# A minibinder for a Pseudomonas Schlafen AlbA-2 protein

A glutamate stands near the start of a helix in the target, a Schlafen AlbA-2 domain-containing protein from Pseudomonas, with a proline on one side and an arginine on the other. A 72-residue minibinder lays its strands across this helix and the neighboring target strands. Every structure here, like every gain or loss in binding, is a computed estimate rather than a measurement.

Target sequence: MNDTILELDALGPLAEGVRLECKLAQGRHGQGQLPRDFWPTYSAFANTQGGVVLLGVREHDGRFSVAGIPEPERLLRELLDGLENPARVSVNLLGEDDLQLVRIDGKTLLRVRIPEAPAALKPVYLNGDVLNNTYRRVDSSDMRLTPDEVRTWLAATTTH

Starting binder: MKRIERIKPKKGIDRFVVFFDTDKGAYLFLIKFRKKDDKFDVRLLGIVDPEEAKKLKKEAVKEVKKRLKELQ

The two are predicted to dock like this:
């Protein structure tokens, strides 16, 4: 069965003029799961200019289709538990106003706004490892910083 | 349809997500219970039908109360 195609006019309002990433959230067993690349995107948006992640959308060849989230309550629990786990992310930037349930074609999606982190909280990094798990957004890609790039960043924020 | 999921608790605060899917929309409530104050804090995540949301808020709190008794 094929997912319903999302047209550009449906995506525009959800992006609100900021960077939008669409991600699948079906999980390996169809129960719903945060995609592996959610956390790199979280770090990248937090470190750069922020953006919106729309969970429950499949992207293929520049086309977007509505897949939906099977159990949105379980996905939200996974997201919130991860955001509040220092072993997963260095800081939780999300307030409740950054989360919005969205309904498209009878399917449920989750819109996650990731604000740019305050300078004092950058770099935002993952898995307790700032040198190897810090990302920034370059064009349409989440780019992992090298340890030397991270060291340069950290030196700049602590200089005299 | 409705579903309830427990979030990892914080000291003195139990937290739940309650989801309803109705013909009028989908409703996701984030509910916190502070045992110290015997107090529920309920947040609705999204824009939905406000009259149905009022009714479902009450039902969501009932479901959380039932779940809290089961956890004793």

Residues cited below with numbers of 70 or higher belong to the target, including that glutamate, E73. Lower numbers, and all swaps, belong to the binder. Each candidate is built from the best design so far and compared with it.

## The helix around E73 and its flanks

The first candidate swaps D to E at position 14, F to Y at position 19 and R to K at position 43, and the prediction is a gain in binding. On the binder's second strand, Y19 keeps the ring's packing against P72 and E73 and adds a hydrogen bond to T108, a plausible source of the gain. K43 holds the salt bridge to D97 but gives up the one to E96, while position 14 has no stable contact in either form. All three swaps carry forward.

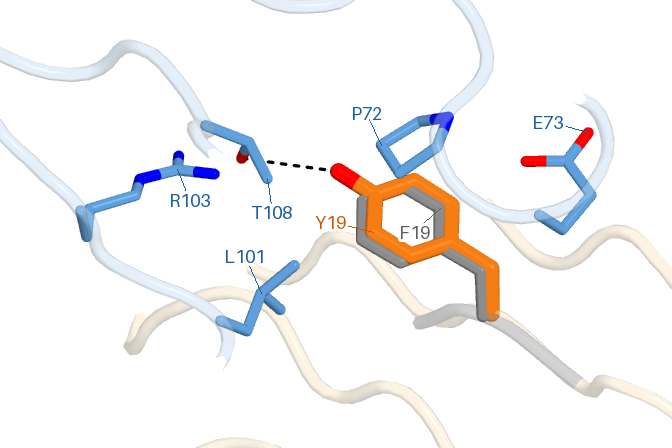
F to Y at position 19 near P72, E73 and T108, with the old side chain gray, the new one orange and target residues blue. These views use one predicted model apiece and draw its polar contacts as dashes; only those that persist from model to model count as bonds in the text.

Engineered into this design, E to H at position 5, I to L at position 7 and I to K at position 47 are predicted to loosen binding greatly. No reliable complex emerges, so only the old contacts offer clues. E5, on the first strand, pairs with R77, and the loop residue I7 rests on R77 and L80. A mostly neutral histidine would probably replace that charge pairing poorly. The swaps are dropped.

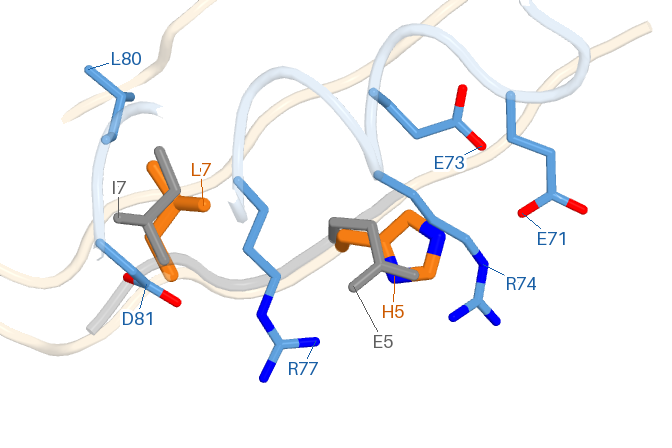
E to H at position 5 and I to L at position 7, near E73, R74, R77 and L80.

Swapping R to K at position 3, L to T at position 28 and L to V at position 30 is expected to leave the binder far less able to bind. Its placement becomes uncertain, and it is set aside. R3 normally pairs with E73 and hydrogen-bonds to the P70 backbone, a combination lysine may struggle to reproduce. Smaller third-strand residues may also fall short of L76 and L101, which L28 covers, and E96, which L30 touches.

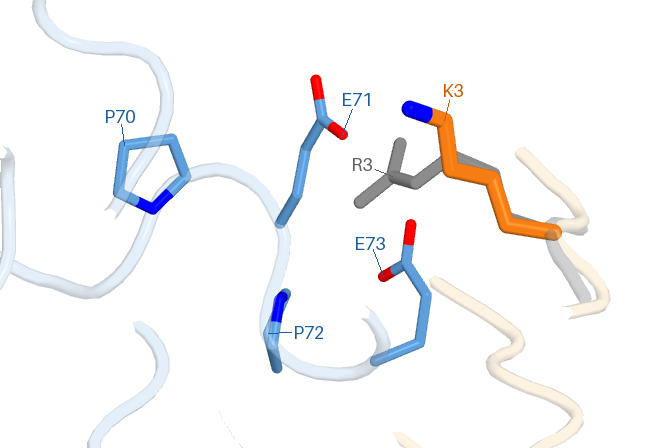
R to K at position 3, laid onto the earlier design's pose, near P70, E71 and E73.

A candidate with E to V at position 5, Y to R at position 19 and I to E at position 47 is predicted to bind much more weakly. V5 still touches R77 but cannot form a salt bridge. R19 pairs with E73 and bonds to the P70 backbone, yet loses P72 and T108. Meanwhile R3 loses its own bond to P70, as though the arginines compete, and the R15–E84 and D21–R103 salt bridges disappear. Nothing is kept.

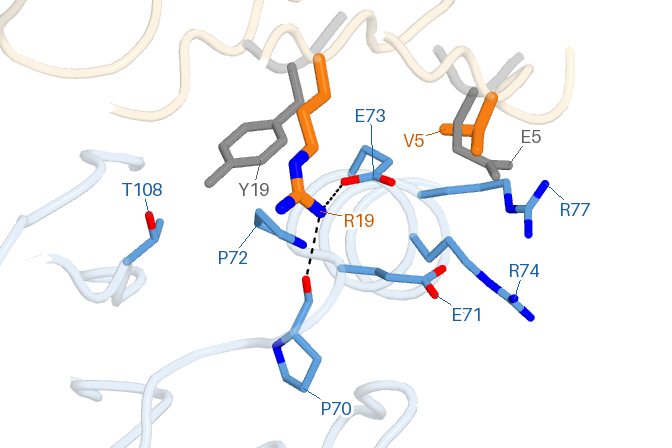
Y to R at position 19 and E to V at position 5, near P70, P72, E73, R77 and T108.

## The target's strands and the helix beside them

In the model, what K to H at position 8, V to I at position 17 and L to W at position 45 do is reduce binding. W45, on the fourth strand, packs against L76 and E96 and bonds to the E96 backbone, but the main-chain hydrogen bond between L45 and L101 is gone. H8 likewise loses the backbone bond to D81, while I17 adds contact with R77. The extra packing may not repay the lost bonds, and the candidate is discarded.

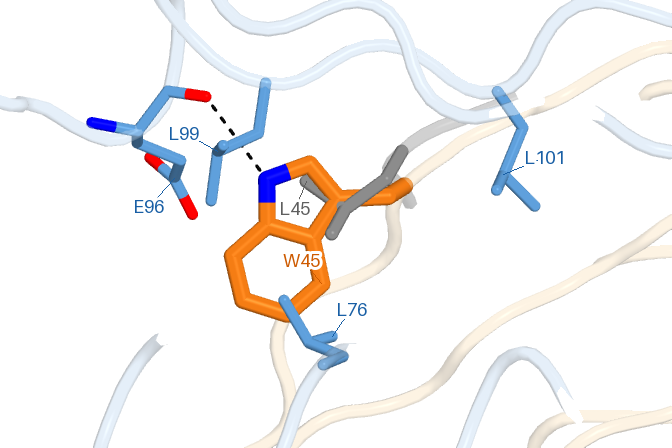
L to W at position 45, near L76, E96, L99 and L101.

If the binder undergoes K to R at position 8, Y to N at position 19 and D to N at position 21, its complex is expected to form far less readily. The model finds no convincing arrangement. Asparagine lacks both the ring that covers P72 and the charge with which D21 engages R103, so either swap could be responsible, as could a disturbance of the loop beside D81. The earlier design stands.

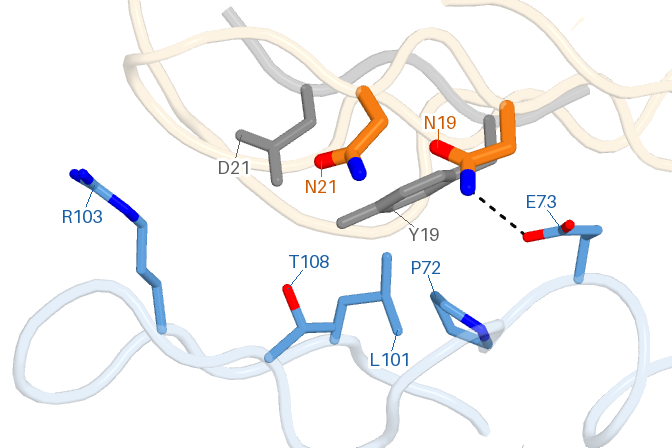
Y to N at position 19 and D to N at position 21, near P72, R103 and T108.

For I to E at position 13 together with I to E at position 47, the computed verdict is a gain. Neither glutamate makes a lasting target contact, and of the old isoleucines only I47 grazes the target, at Q100. Y19 now also packs on L101, but the contacts do not really explain the result. Polar side chains may simply suit these positions. Both swaps are kept.

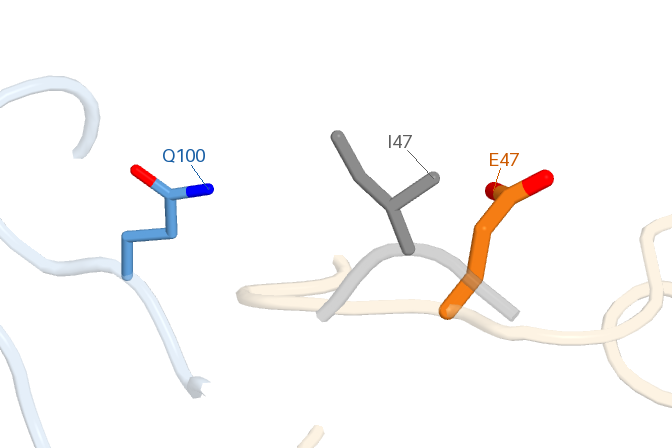
I to E at position 47, near Q100.

Introducing E to D at position 14, Y to F at position 19 and E to I at position 47 is predicted to weaken binding sharply. F19 still lies on P72 and E73, but it has no hydroxyl for T108 and also loses L101. I47 only brushes Q100 and L101, D14 stays clear of the target, and L45 slips off L99. These reversions are not adopted.

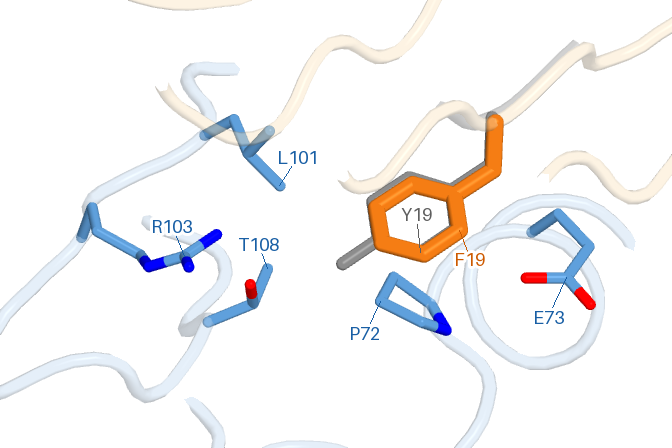
Y to F at position 19, near P72, E73, L101 and T108.

With V to I at position 17, A to V at position 26 and K to M at position 43, the binder is expected to be much less able to bind. M43 touches E96 but has no charge to pair with D97. I17 reaches R77 and V26 keeps alanine's partners, yet L28 loses E73 and L30 loses E96. The added bulk may lift the sheet away from the target. The candidate is dropped.

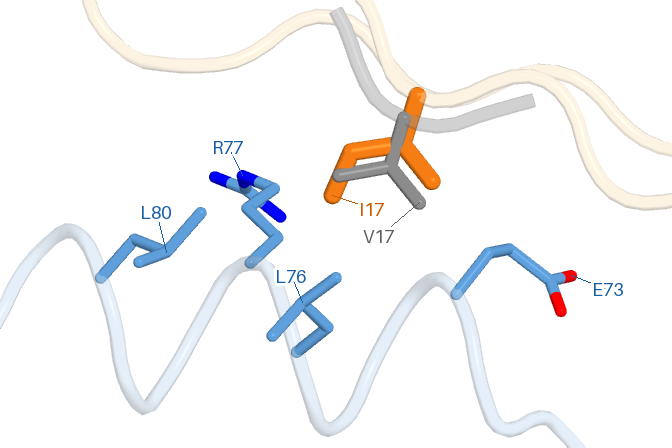
V to I at position 17, near E73, L76 and R77.

The combination of E to D at position 14, D to E at position 23 and E to I at position 47 is predicted to show weaker binding than the best design so far. None of these residues engages the target firmly, though I7 gains contact with R77, Y19 loses L101 and L45 loses L99. It is not kept, but it offers a useful comparison. The same swaps at 14 and 47 fare much worse when accompanied by F19, which suggests that the tyrosine hydroxyl matters.

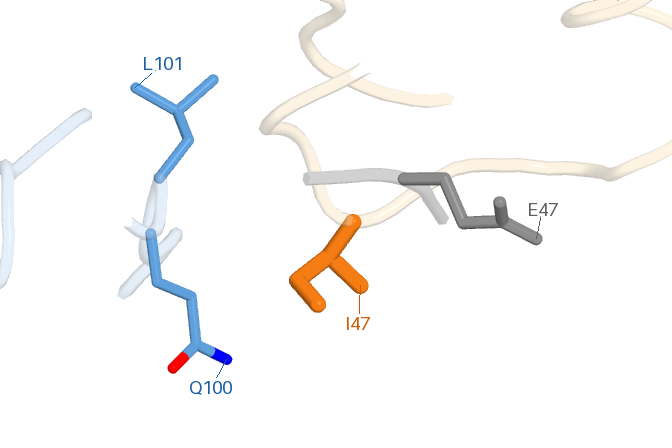
E to I at position 47, near Q100 and L101.

## The charged rim and the leucines within it

The modelled effect of R to L at position 3, K to E at position 10 and Y to F at position 19 is to cut binding severely. With no dependable complex, the reasons must be inferred. Leucine cannot pair with E73, phenylalanine cannot bond to T108, and E10 puts a negative charge where the loop's lysine pairs with E84. All are discarded.

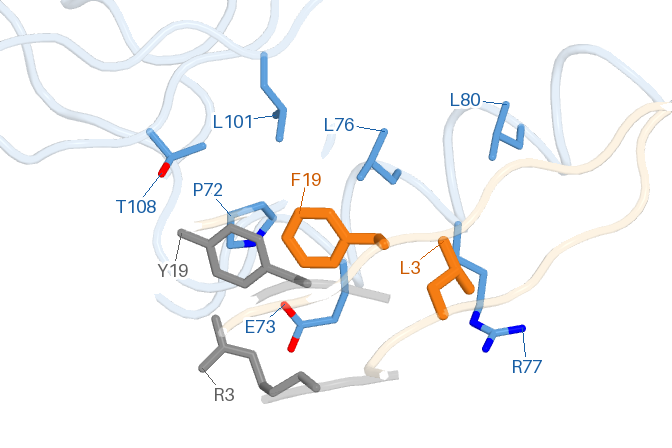
Y to F at position 19 and R to L at position 3, with P72, E73 and T108.

Given E to W at position 5, Y to R at position 19 and L to Y at position 28, the complex is predicted to form far less readily. Again the binder has no well-defined placement. Tryptophan removes the charge facing R74 and R77, arginine removes the ring over P72, and tyrosine may crowd L76 and L101. The best design so far is unchanged.

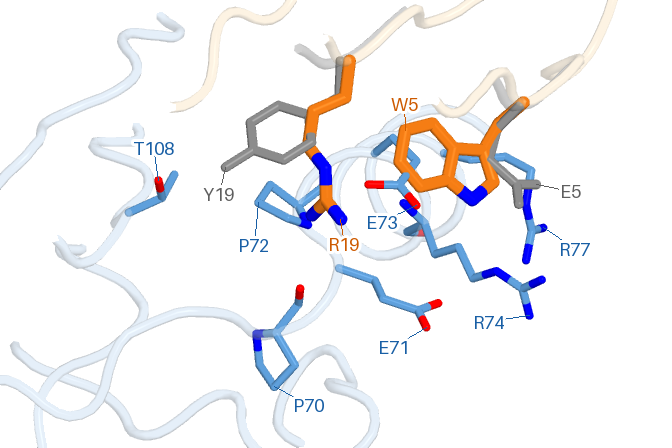
Y to R at position 19 and E to W at position 5, laid onto the earlier design's pose, near P72, E73, R74 and R77.

The prediction for K to M at position 2, D to G at position 38 and L to Y at position 45 is a gain. Only position 45 has steady target contacts. Tyrosine keeps leucine's packing on L99, adds packing on E96 and bonds to the E96 backbone, although Y19 loses L101 and K43 loses E96. W45 makes a similar bond in a candidate that fares worse, so that bond alone is no guarantee, and the other swaps may contribute. All three carry forward.

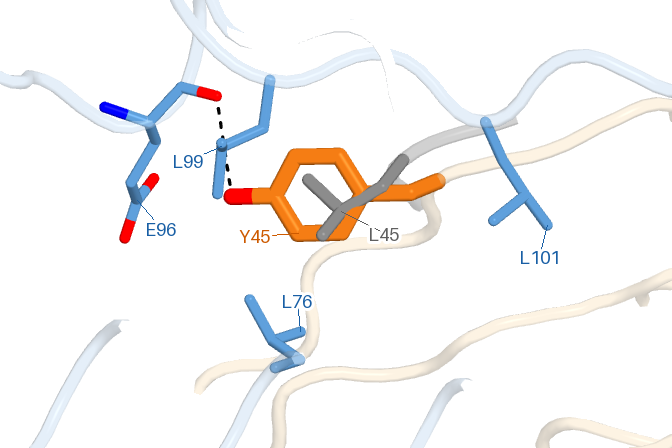
L to Y at position 45, near E96 and L99.

Built into that design, E to V at position 5, A to S at position 26 and L to I at position 28 are predicted to loosen binding greatly. S26 gains hydrogen bonds to R103 and T108, but V5 forfeits the salt bridges to R74 and R77. I28 keeps L101 while trading E73 and L76 for P72. The new bonds apparently cannot offset these changes, and the swaps are dropped.

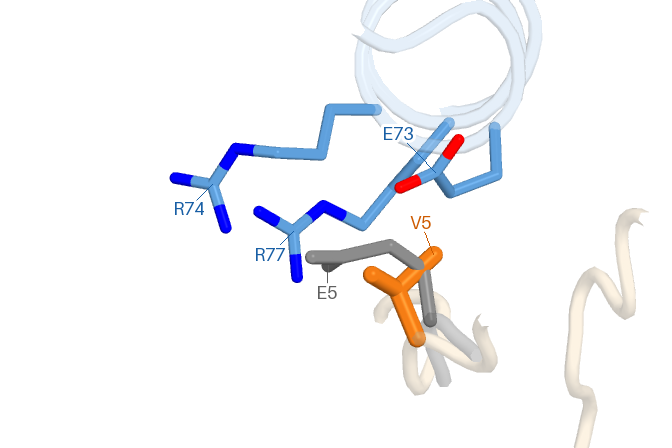
E to V at position 5, near E73, R74 and R77.

Swapping E to Q at position 5, K to E at position 8 and L to F at position 28 is computed to leave the binder far less able to bind. Q5 packs against the same residues as glutamate but forms no salt bridges, which points to charge as the useful property. However, E8 also loses the backbone bond to D81, perhaps through repulsion, and F28 shifts from E73 toward L99 while R3 releases P70. The cause cannot be isolated, and nothing is retained.

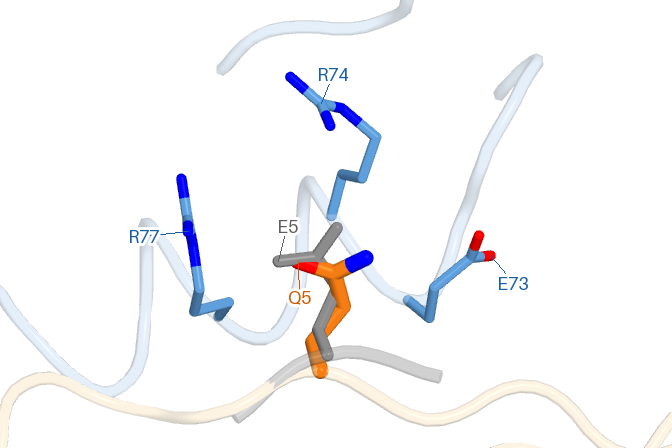
E to Q at position 5, near E73, R74 and R77.

A candidate carrying A to Q at position 26, L to I at position 28 and E to D at position 47 is expected to bind much more weakly. No trustworthy complex is found. Glutamine may be too large where alanine sits against R103, and isoleucine, branching closer to the backbone, may miss L76 as it does in the earlier I28 candidate. E47 has no steady contact to lose. The swaps are set aside.

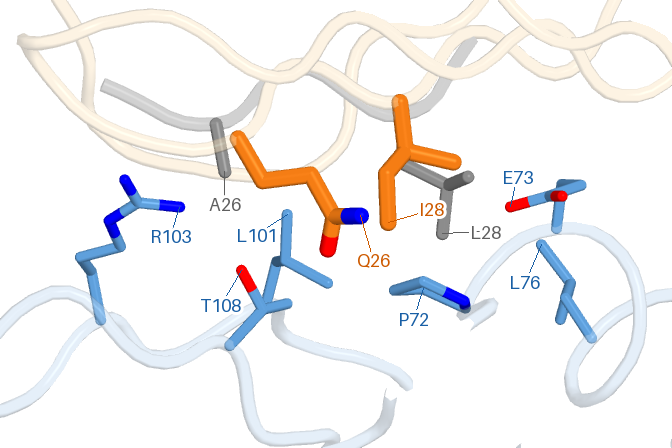
L to I at position 28 and A to Q at position 26, laid onto the earlier design's pose, near L76, L101 and R103.

What R to Y at position 3, R to H at position 15 and G to N at position 25 do, by prediction, is reduce binding steeply. The binder's position is unresolved. The replaced arginines pair with E73 and E84, so the loss of positive charge is a likely cause, though asparagine could also strain the backbone at G25, close to R103. The candidate is not kept.

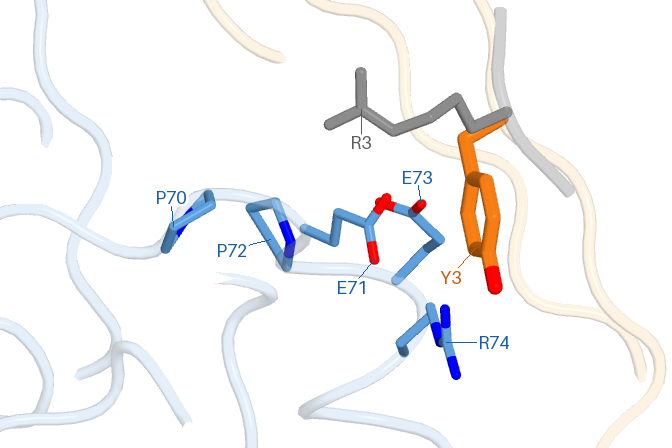
R to Y at position 3, laid onto the earlier design's pose, near P70, E71 and E73.

## What this target wants from a binder

The best design overall is the one that introduces M2, G38 and Y45, and it inherits E13, E14, Y19, K43 and E47. It is predicted to bind far better than the start, with a confidently modelled interface.

Final binder: MMRIERIKPKKGEERFVVYFDTDKGAYLFLIKFRKKDGKFDVKLYGEVDPEEAKKLKKEAVKEVKKRLKELQ

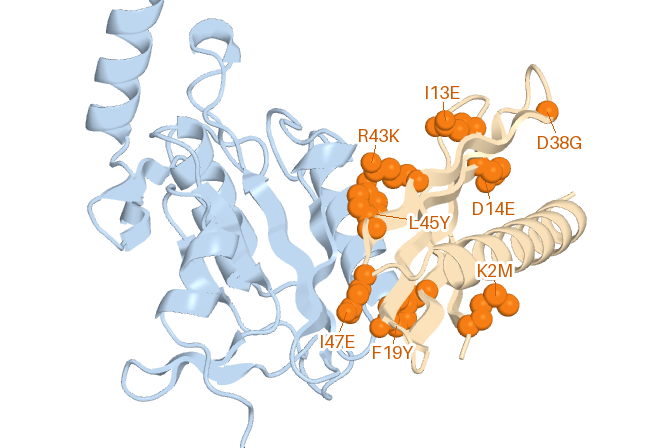
The whole final complex, with the target pale blue, the binder pale orange and side chains that differ from the start as orange spheres.

The predictions favor a close-fitting nonpolar center: V17 on L76, L28 on L76 and L101, L30 on L80, and a small A26 against R103. Tyrosines suit its edges, where a ring can pack while a hydroxyl finds a partner. Y19 covers P72 and bonds to T108, and Y45 covers L99 and bonds to the E96 backbone.

Around this center, they favor complementary charges. Positive side chains belong at position 3 for E73, at 10 and 15 for E84, at 32 for E96 and at 43 for D97. Negative ones belong at position 5 for R74 and R77 and at 21 for R103. The loop at position 8 should keep its backbone bond to D81, and glutamates at 13 and 47 appear helpful for reasons the contacts leave open.

Because the swaps come in groups, each preference remains an inference. Taken together, the predictions argue against neutralizing or reversing the paired charges, replacing Y19, reshaping L28, or adding bulk at positions 17 and 26.